# Nanobody variants against a DUF6876 domain-containing protein

The starting design is a 116-residue nanobody that sits on a DUF6876 domain-containing protein from Betaproteobacteria, mainly through CDR3. All structures and binding outcomes here are computed predictions, not laboratory measurements.

Target: MTNKASLEIESALRQFTGTEHYYRTNGNLVVTDGVKFLADEAKCYWLLDLYASHLIGVHGEQESFTVLKLTRVGAGAKVVIEDGNGNQLAQQHIEYTDFPLASVTLYGVWDGSMWIVMLTSEY

Starting design: QLQLVESGGGLVQAGGSMRLSCAASGSIFVYWMGWHRQAPGKQRELVAAINGESINYDDSVKGRFTISRDNTKNTVYLQMNSLKVEDTAVYYCARAVTRKFELAYWGQGTQVTVSS

Predicted starting complex, target first:
């Protein structure tokens, strides 16, 4: 679970304290510098697609702040998506994954026209 | 779609005080709200920003300016005390999802002129 590559990713993630660029993904999400780095280095664009699929049903003008939490469990992972008030919006069990980090938390924020996904340190 | 409307600017003598307001047509609750200013011939610069309990000030205004907000009225305020001629600028309200104000929504601005 924790190894040299995962430690290097975690260390690099701490350097993202804001974003200079926004990147559009195939799932109609826009991501920050930190999330693009995470997706590339952890090969976790599938996680962004998962987030996007659940956000389709969320009306951003009414629910402008969401949180995704991934936690490794055995050979797999548990992903929970909540609103900004602690209510669970979705939960998904992943039976097997090679995701390299023990956990990750992402914020999804509606900017008035699109969902922007960022690291908590970039908020 | 989102609109930000600043008010409260005008002419004031050095040493005086002034309060700016920014009314948003939508929620400010989860966002960074900020005041930026632009003097003639200069780049727009951050003055103060707020999100929840997090507040940032430019060093040049610390101790003199106070940013605050009222989430129920979707309004942000900038109380400016001990004004200096150097504070003369157009003051803009902004809303962004991140603290660096990339891809922010901007108001039209309000002029603040500090006379000696």
């Amino acid at each position: 679970m924790t190894n040299k590559a995962s430690l290097e990713i975690e260390s690099a993630l701490r350097q993202f304290t804001g974003t200079e660029h926004y990147y559009r993904t195939n799932g109609n999400l826009v991501v920050t510098d930190g999330v693009k780095f995470l997706a590339d280095e952890a090969k976790c664009y599938w996680l962004l697609d998962l987030y996007a699929s659940h956000l389709i049903g969320v009306h951003g003008e009414q629910e402008s702040f969401t949180v995704l939490k991934l936690t490794r469990v055995g050979a797999g992972a548990k992903v929970v998506i909540e609103d900004g008030n602690g209510n669970q919006l979705a939960q998904q069990h992943i039976e097997y994954t090679d995701f390299p980090l023990a956990s990750v938390t992402l914020y999804g924020v509606w900017d008035g026209s699109m969902w922007i996904v960022m690291l908590t340190s970039e908020y | 779609q989102l609109q930000l409307v600043e008010s409260g600017g005008g002419l004031v003598q050095a040493g005086g005080s002034m309060r700016l307001s920014c009314a948003a047509s939508g929620s400010i609750f989860v966002y960074w709200m900020g005041w930026h200013r632009q003097a003639p011939g200069k780049q727009r610069e951050l003055v103060a920003a707020i999100n929840g309990e997090s507040i940032n000030y430019d060093d040049s205004v610390k101790g003199r300016f106070t940013i605050s907000r009222d989430n129920t009225k979707n309004t942000v305020y900038l109380q400016m005390n001990s004004l200096k001629v150097e504070d003369t600028a157009v003051y803009y309200c902004a809303r962004a999802v991140t603290r660096k104000f990339e891809l922010a929504y901007w108001g039209q601005g309000t002029q603040v002129t500090v006379s000696s």

Numbering is sequential along each chain and follows no antibody scheme. CDR3 stretches from target Gly18, Glu20 and Tyr22 across the strand residues Val109, Ile116 and Met118 to Asp111. CDR1 meets target Phe65 and Trp110, and all three CDRs reach the target's C-terminal Tyr123. Each mutant is made from and compared with the current lead, initially the starting design.

Mutant 1. Binder Tyr105 to Gln replaces a CDR3 residue that hydrogen-bonds to the backbone of target Asp111. Predicted binding is essentially unchanged, and Tyr stays. Gln only grazes Asp111, which suggests that the bond contributes little.

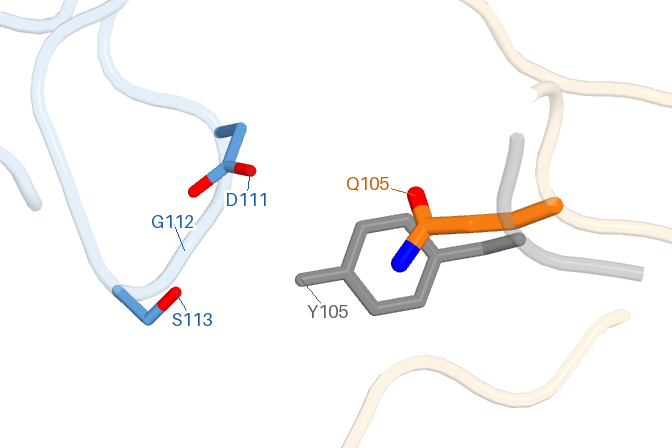
Tyr105 to Gln, with the old side chain in gray, the new one in orange and target Asp111, Gly112 and Ser113 in blue. The close-ups each come from a single predicted structure, whose polar contacts are dashed; the text goes by what most predictions agree on, which may be fewer bonds.

Mutant 2. Binder Glu102 to Tyr alters a CDR3 residue lying against target Glu20 and Tyr22. Predicted binding is much stronger, and this mutant becomes the current lead. Tyr keeps those contacts and adds target Thr19 and His21. It probably helps both by covering more surface and by removing a negative charge beside Glu20.

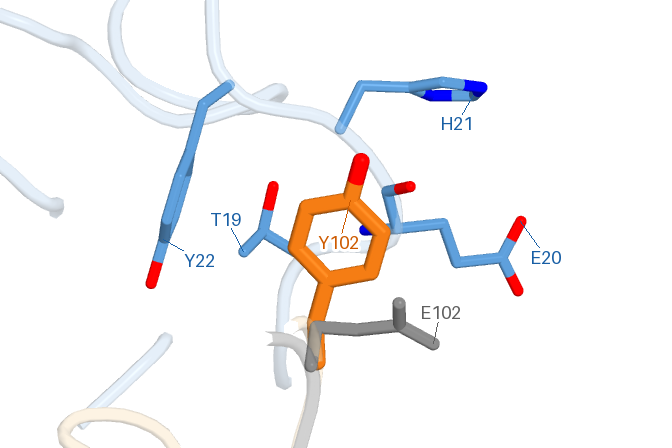
Glu102 to Tyr, with target Thr19, Glu20, His21 and Tyr22.

Mutant 3. Binder Tyr31 to Phe removes the hydroxyl from a CDR1 residue that touches target Trp110 and hydrogen-bonds to its backbone. The mutation is expected to reduce affinity sharply and is dropped. Phe rests on target Val109 without that bond, so the hydroxyl appears to be an important anchor.

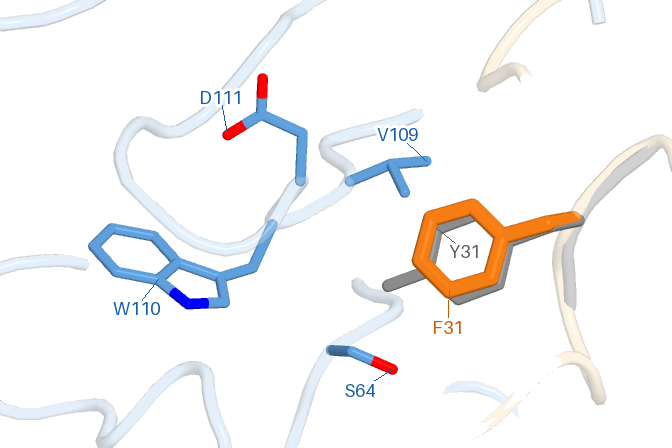
Tyr31 to Phe, with target Ser64, Val109, Trp110 and Asp111.

Mutant 4. Binder Trp32 to Phe shrinks a CDR1 ring that leans on target Tyr123 in the current lead. The mutant is a far poorer predicted binder, so Trp stays. It cannot be placed reliably on the target, which leaves the cause uncertain, though the larger ring may be needed to reach Tyr123 or support the loop.

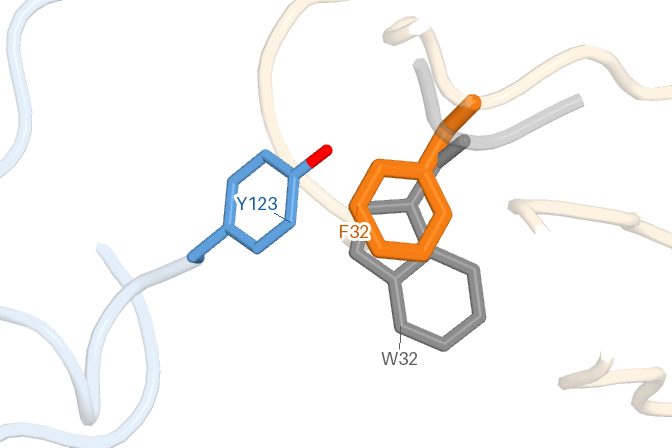
Trp32 to Phe, with target Tyr123.

Mutant 5. Binder Tyr102 to Met puts a flexible chain where the ring spans target Thr19 through Tyr22. The change is predicted to be neutral and is not kept. Met touches target Glu20 and Tyr22, and its backbone hydrogen-bonds to Tyr22. Binder Thr98 also gains a hydrogen bond to Tyr22, and binder Arg99 gains one to the backbone of target Thr17. A large uncharged side chain seems sufficient here, even without a ring.

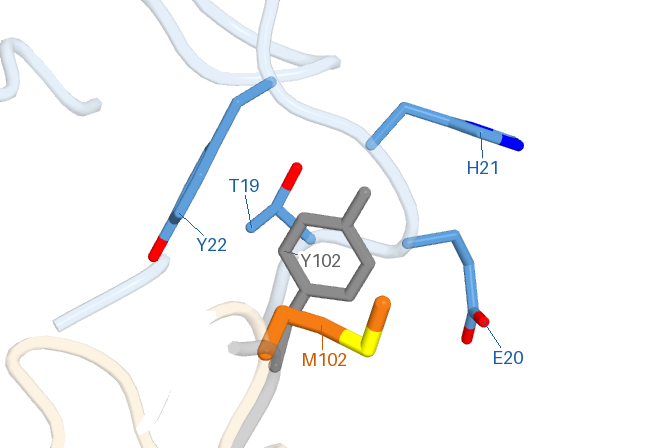
Tyr102 to Met, with target Thr19 through Tyr22.

Mutant 6. Binder Ala104 to Pro changes a CDR3 residue with no lasting target contact. Predicted binding is improved, and Pro104 joins Tyr102 in the current lead. Pro makes no persistent contact either, but binder Arg99 gains a backbone-to-backbone hydrogen bond with target Glu122. Proline restricts backbone rotation and may hold CDR3 in a favorable shape.

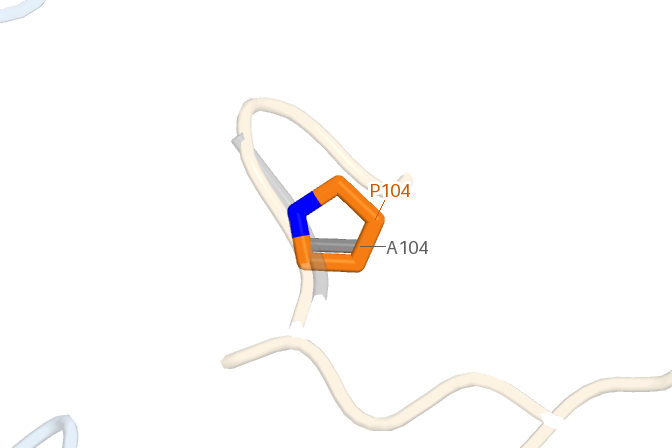
Ala104 to Pro, with no target residue close enough to be drawn.

Mutant 7. Binder Val97 to Met lengthens a CDR3 side chain nestled among target Val109, Asp111, Ile116 and Met118. This is predicted to be strongly deleterious, and Val is retained. No dependable bound arrangement emerges. The mostly hydrophobic patch plausibly fits compact Val but lacks room for Met.

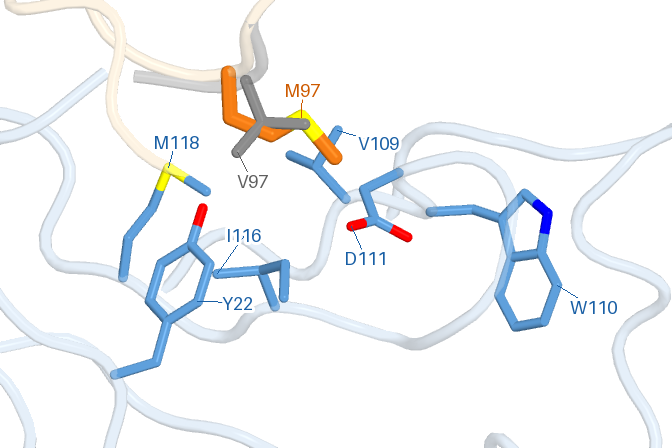
Val97 to Met, laid onto the earlier design's pose, with target Val109, Asp111, Ile116 and Met118.

Mutant 8. Binder Asn51 to Arg replaces a CDR2 residue that hydrogen-bonds to target Tyr123. Predicted binding stays about the same, and Asn remains. Arg lies against Tyr123 without the bond, while binder Arg99 loses its packing there. The gained and lost contacts may roughly cancel.

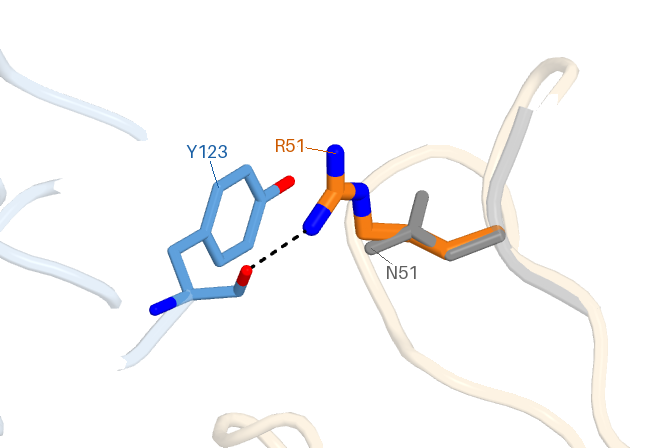
Asn51 to Arg, with target Tyr123.

Mutant 9. Binder Arg95 to His shortens a CDR3 side chain that hydrogen-bonds to the backbone of target Asp111. Predicted binding is much weaker, and the mutation is dropped. Where this mutant would sit is unclear. His probably cannot reach as far, and it largely lacks the positive charge that may suit the nearby Asp111.

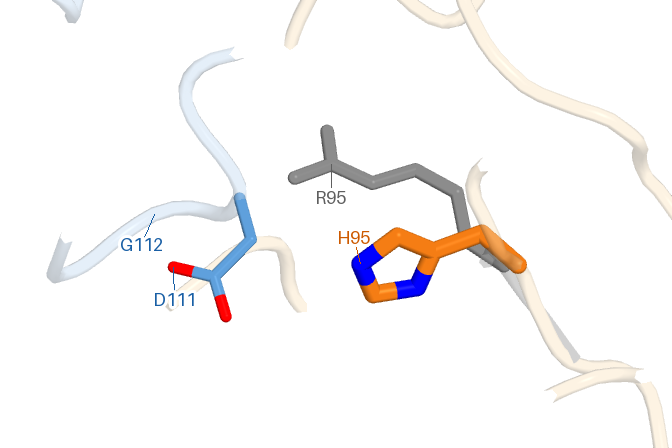
Arg95 to His, laid onto the earlier design's pose, with target Asp111 and Gly112.

Mutant 10. Binder Tyr105 to Leu puts an aliphatic side chain where Tyr hydrogen-bonds to the backbone of target Asp111. Little change in affinity is expected, so the current lead stands. Leu has no consistent target contact, while binder Lys100 now touches and hydrogen-bonds to target Thr17. As with Gln, the bond from position 105 looks dispensable.

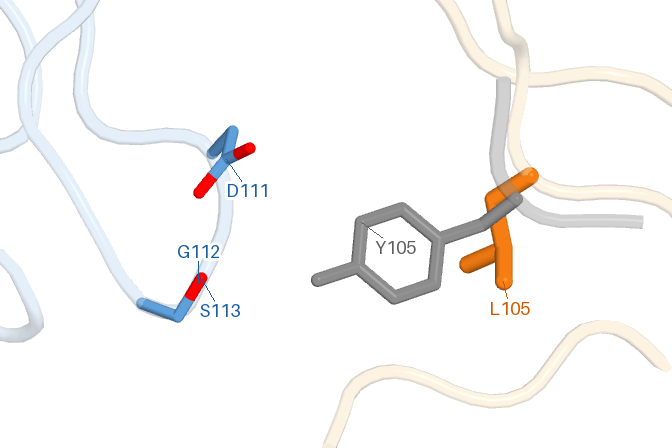
Tyr105 to Leu, with target Asp111, Gly112 and Ser113.

Mutant 11. Binder Lys100 to Glu reverses the charge of a CDR3 residue resting on target Gly18. Predicted binding is greatly reduced, and Glu is not kept. It still touches Gly18, so the contacts do not explain the loss. Repulsion from nearby target Glu20 is one possibility.

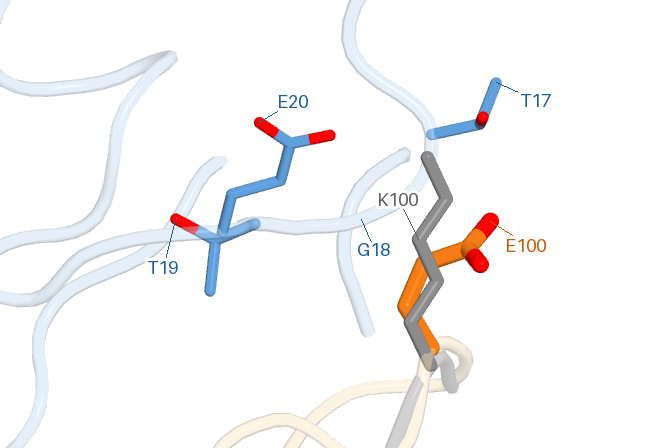
Lys100 to Glu, with target Thr17, Gly18, Thr19 and Glu20.

Mutant 12. Binder Arg99 to His alters a CDR3 residue that contacts target Thr17, Glu122 and Tyr123 and hydrogen-bonds to the backbones of Glu122 and Tyr123. The result is a much poorer predicted binder, so Arg stays. His makes only a hydrogen bond to the Thr17 backbone, and binder Tyr102 loses contact with target Thr19. The length and charge of Arg likely suit the target's acidic C-terminal end.

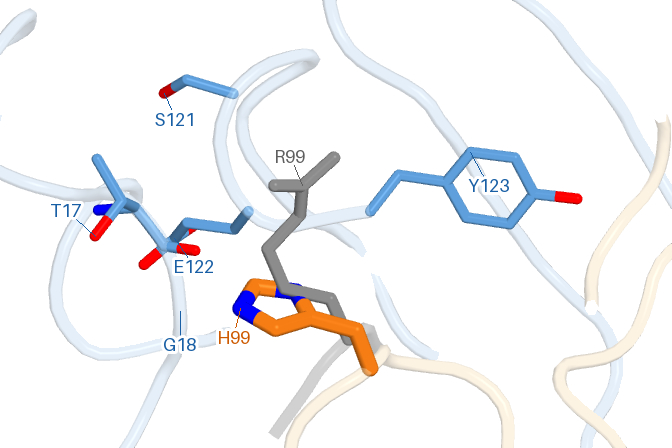
Arg99 to His, with target Thr17, Gly18, Ser121, Glu122 and Tyr123.

Mutant 13. Binder Tyr102 to Asn puts a small amide where the ring covers target Thr19 through Tyr22. Predicted binding is weaker, and Tyr is retained. Asn touches target Thr19, Glu20 and Tyr22, with hydrogen bonds to the Glu20 backbone and from its own backbone to Tyr22. However, it misses target His21, and binder Arg99 loses its backbone bond with target Glu122. Polar bonds apparently cannot substitute for bulk here.

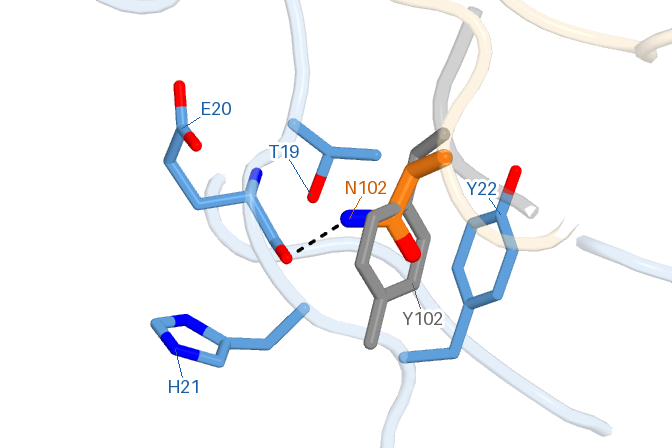
Tyr102 to Asn, with target Thr19 through Tyr22.

Mutant 14. Binder Tyr102 to Asp swaps the ring on that same target stretch for a short acid. This is expected to reduce affinity severely and is dropped. Asp touches only target Thr19 and Tyr22, and binder Arg99 loses both its contact with target Thr17 and its backbone bond with Glu122. A negative charge near target Glu20 probably compounds the loss of bulk.

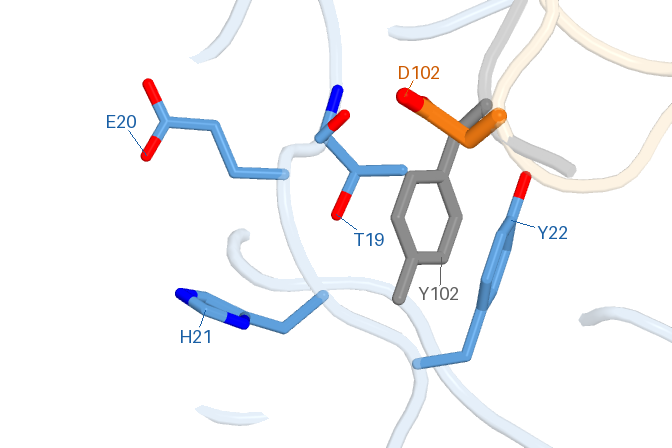
Tyr102 to Asp, with target Thr19 through Tyr22.

Mutant 15. Binder Tyr31 to Pro replaces a residue that, in the current lead, rests on target Val109 and hydrogen-bonds to the Trp110 backbone. The mutation is predicted to be highly deleterious, and Tyr stays. The modelled complex is too uncertain to show new contacts, but Pro, like Phe, lacks the hydroxyl and may also distort CDR1.

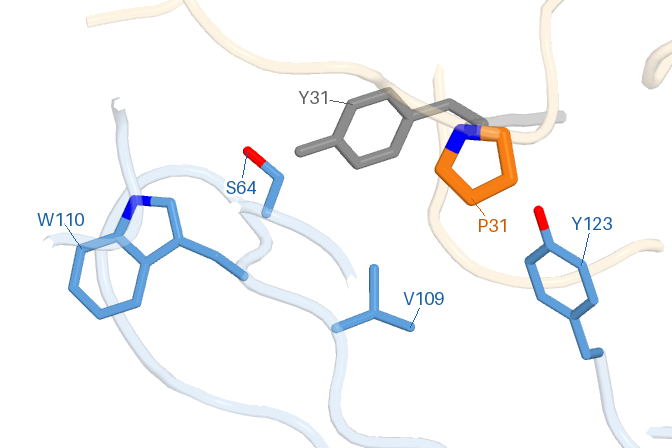
Tyr31 to Pro, laid onto the earlier design's pose, with target Ser64, Val109, Trp110 and Tyr123.

Mutant 16. Binder Lys100 to Asn puts a neutral amide where Lys meets target Gly18. The mutation is expected to enhance affinity and is carried into the current lead. Asn keeps the Gly18 contact and adds a hydrogen bond to the backbone of target Thr19. That bond, made without introducing a negative charge, is the likely source of the gain.

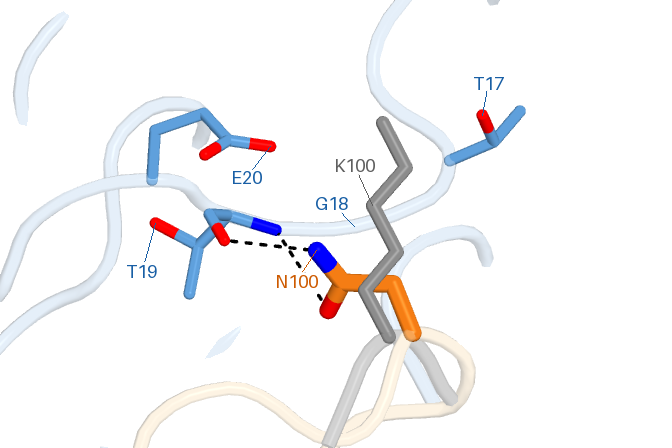
Lys100 to Asn, with target Thr17, Gly18, Thr19 and Glu20.

Mutant 17. Binder Thr98 to Gln lengthens a CDR3 side chain that sits against target Met118. Predicted binding is reduced, so Thr remains. Gln keeps that contact and hydrogen-bonds to target Tyr22, but binder Arg99 loses its backbone bond with target Glu122. The longer side chain may nudge the neighboring backbone out of place.

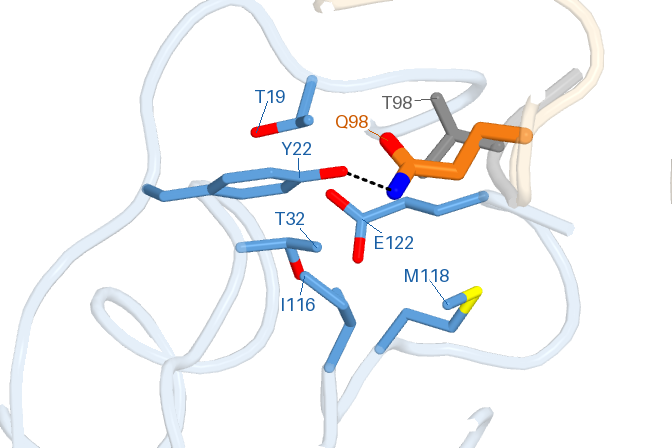
Thr98 to Gln, with target Tyr22, Met118 and Glu122.

Mutant 18. Binder Leu103 to Lys adds a charge to a CDR3 position touching target Tyr22. Predicted binding is effectively unchanged, and Leu stays. Lys also lies against Tyr22, presumably using the hydrocarbon part of its side chain much as Leu does.

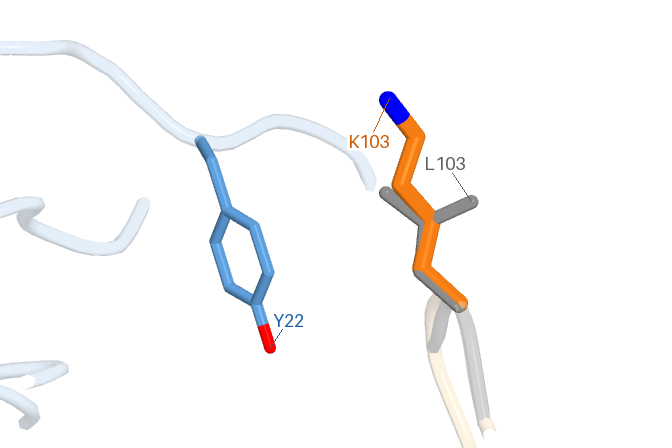
Leu103 to Lys, with target Tyr22.

The best design overall is mutant 16, which combines Glu102 to Tyr, Ala104 to Pro and Lys100 to Asn. It is a far better predicted binder than the starting design, and its interface is modelled with confidence.

Final design: QLQLVESGGGLVQAGGSMRLSCAASGSIFVYWMGWHRQAPGKQRELVAAINGESINYDDSVKGRFTISRDNTKNTVYLQMNSLKVEDTAVYYCARAVTRNFYLPYWGQGTQVTVSS

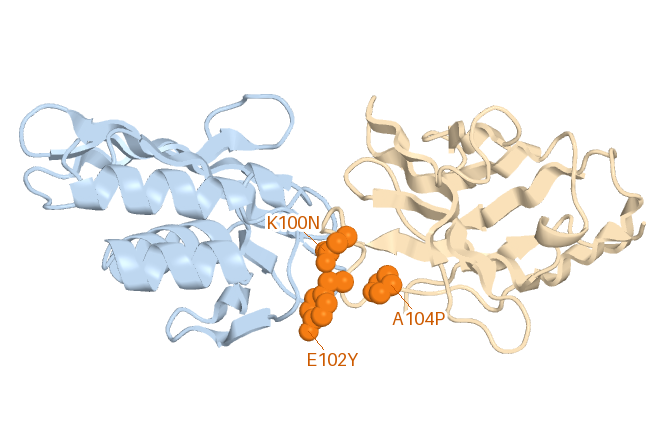
The whole final complex, with the target in pale blue, the binder in pale orange and the side chains that differ from the start as orange spheres.

Against this target, the predictions favor an interface carried by binder Tyr31, Trp32, Arg95, Val97 and Arg99. They call for a hydroxyl-bearing ring at 31 to reach the backbone of target Trp110, a large ring at 32 beside target Tyr123, and a compact hydrophobic residue at 97 against the target's strands. Long, basic side chains suit 95 and 99, which bond to the target backbone at Asp111 and the C-terminus.

Along target Gly18 to Tyr22, the predictions favor a neutral amide at binder position 100 and a large uncharged residue such as Tyr or Met at 102, with Pro at 104 perhaps steadying the loop. Binder positions 51, 103 and 105 tolerate the substitutions tried. The predictions argue against acids at 100 or 102, small side chains at 102, longer ones at 97 or 98, His in place of Arg95 or Arg99, and any trimming of Tyr31 or Trp32.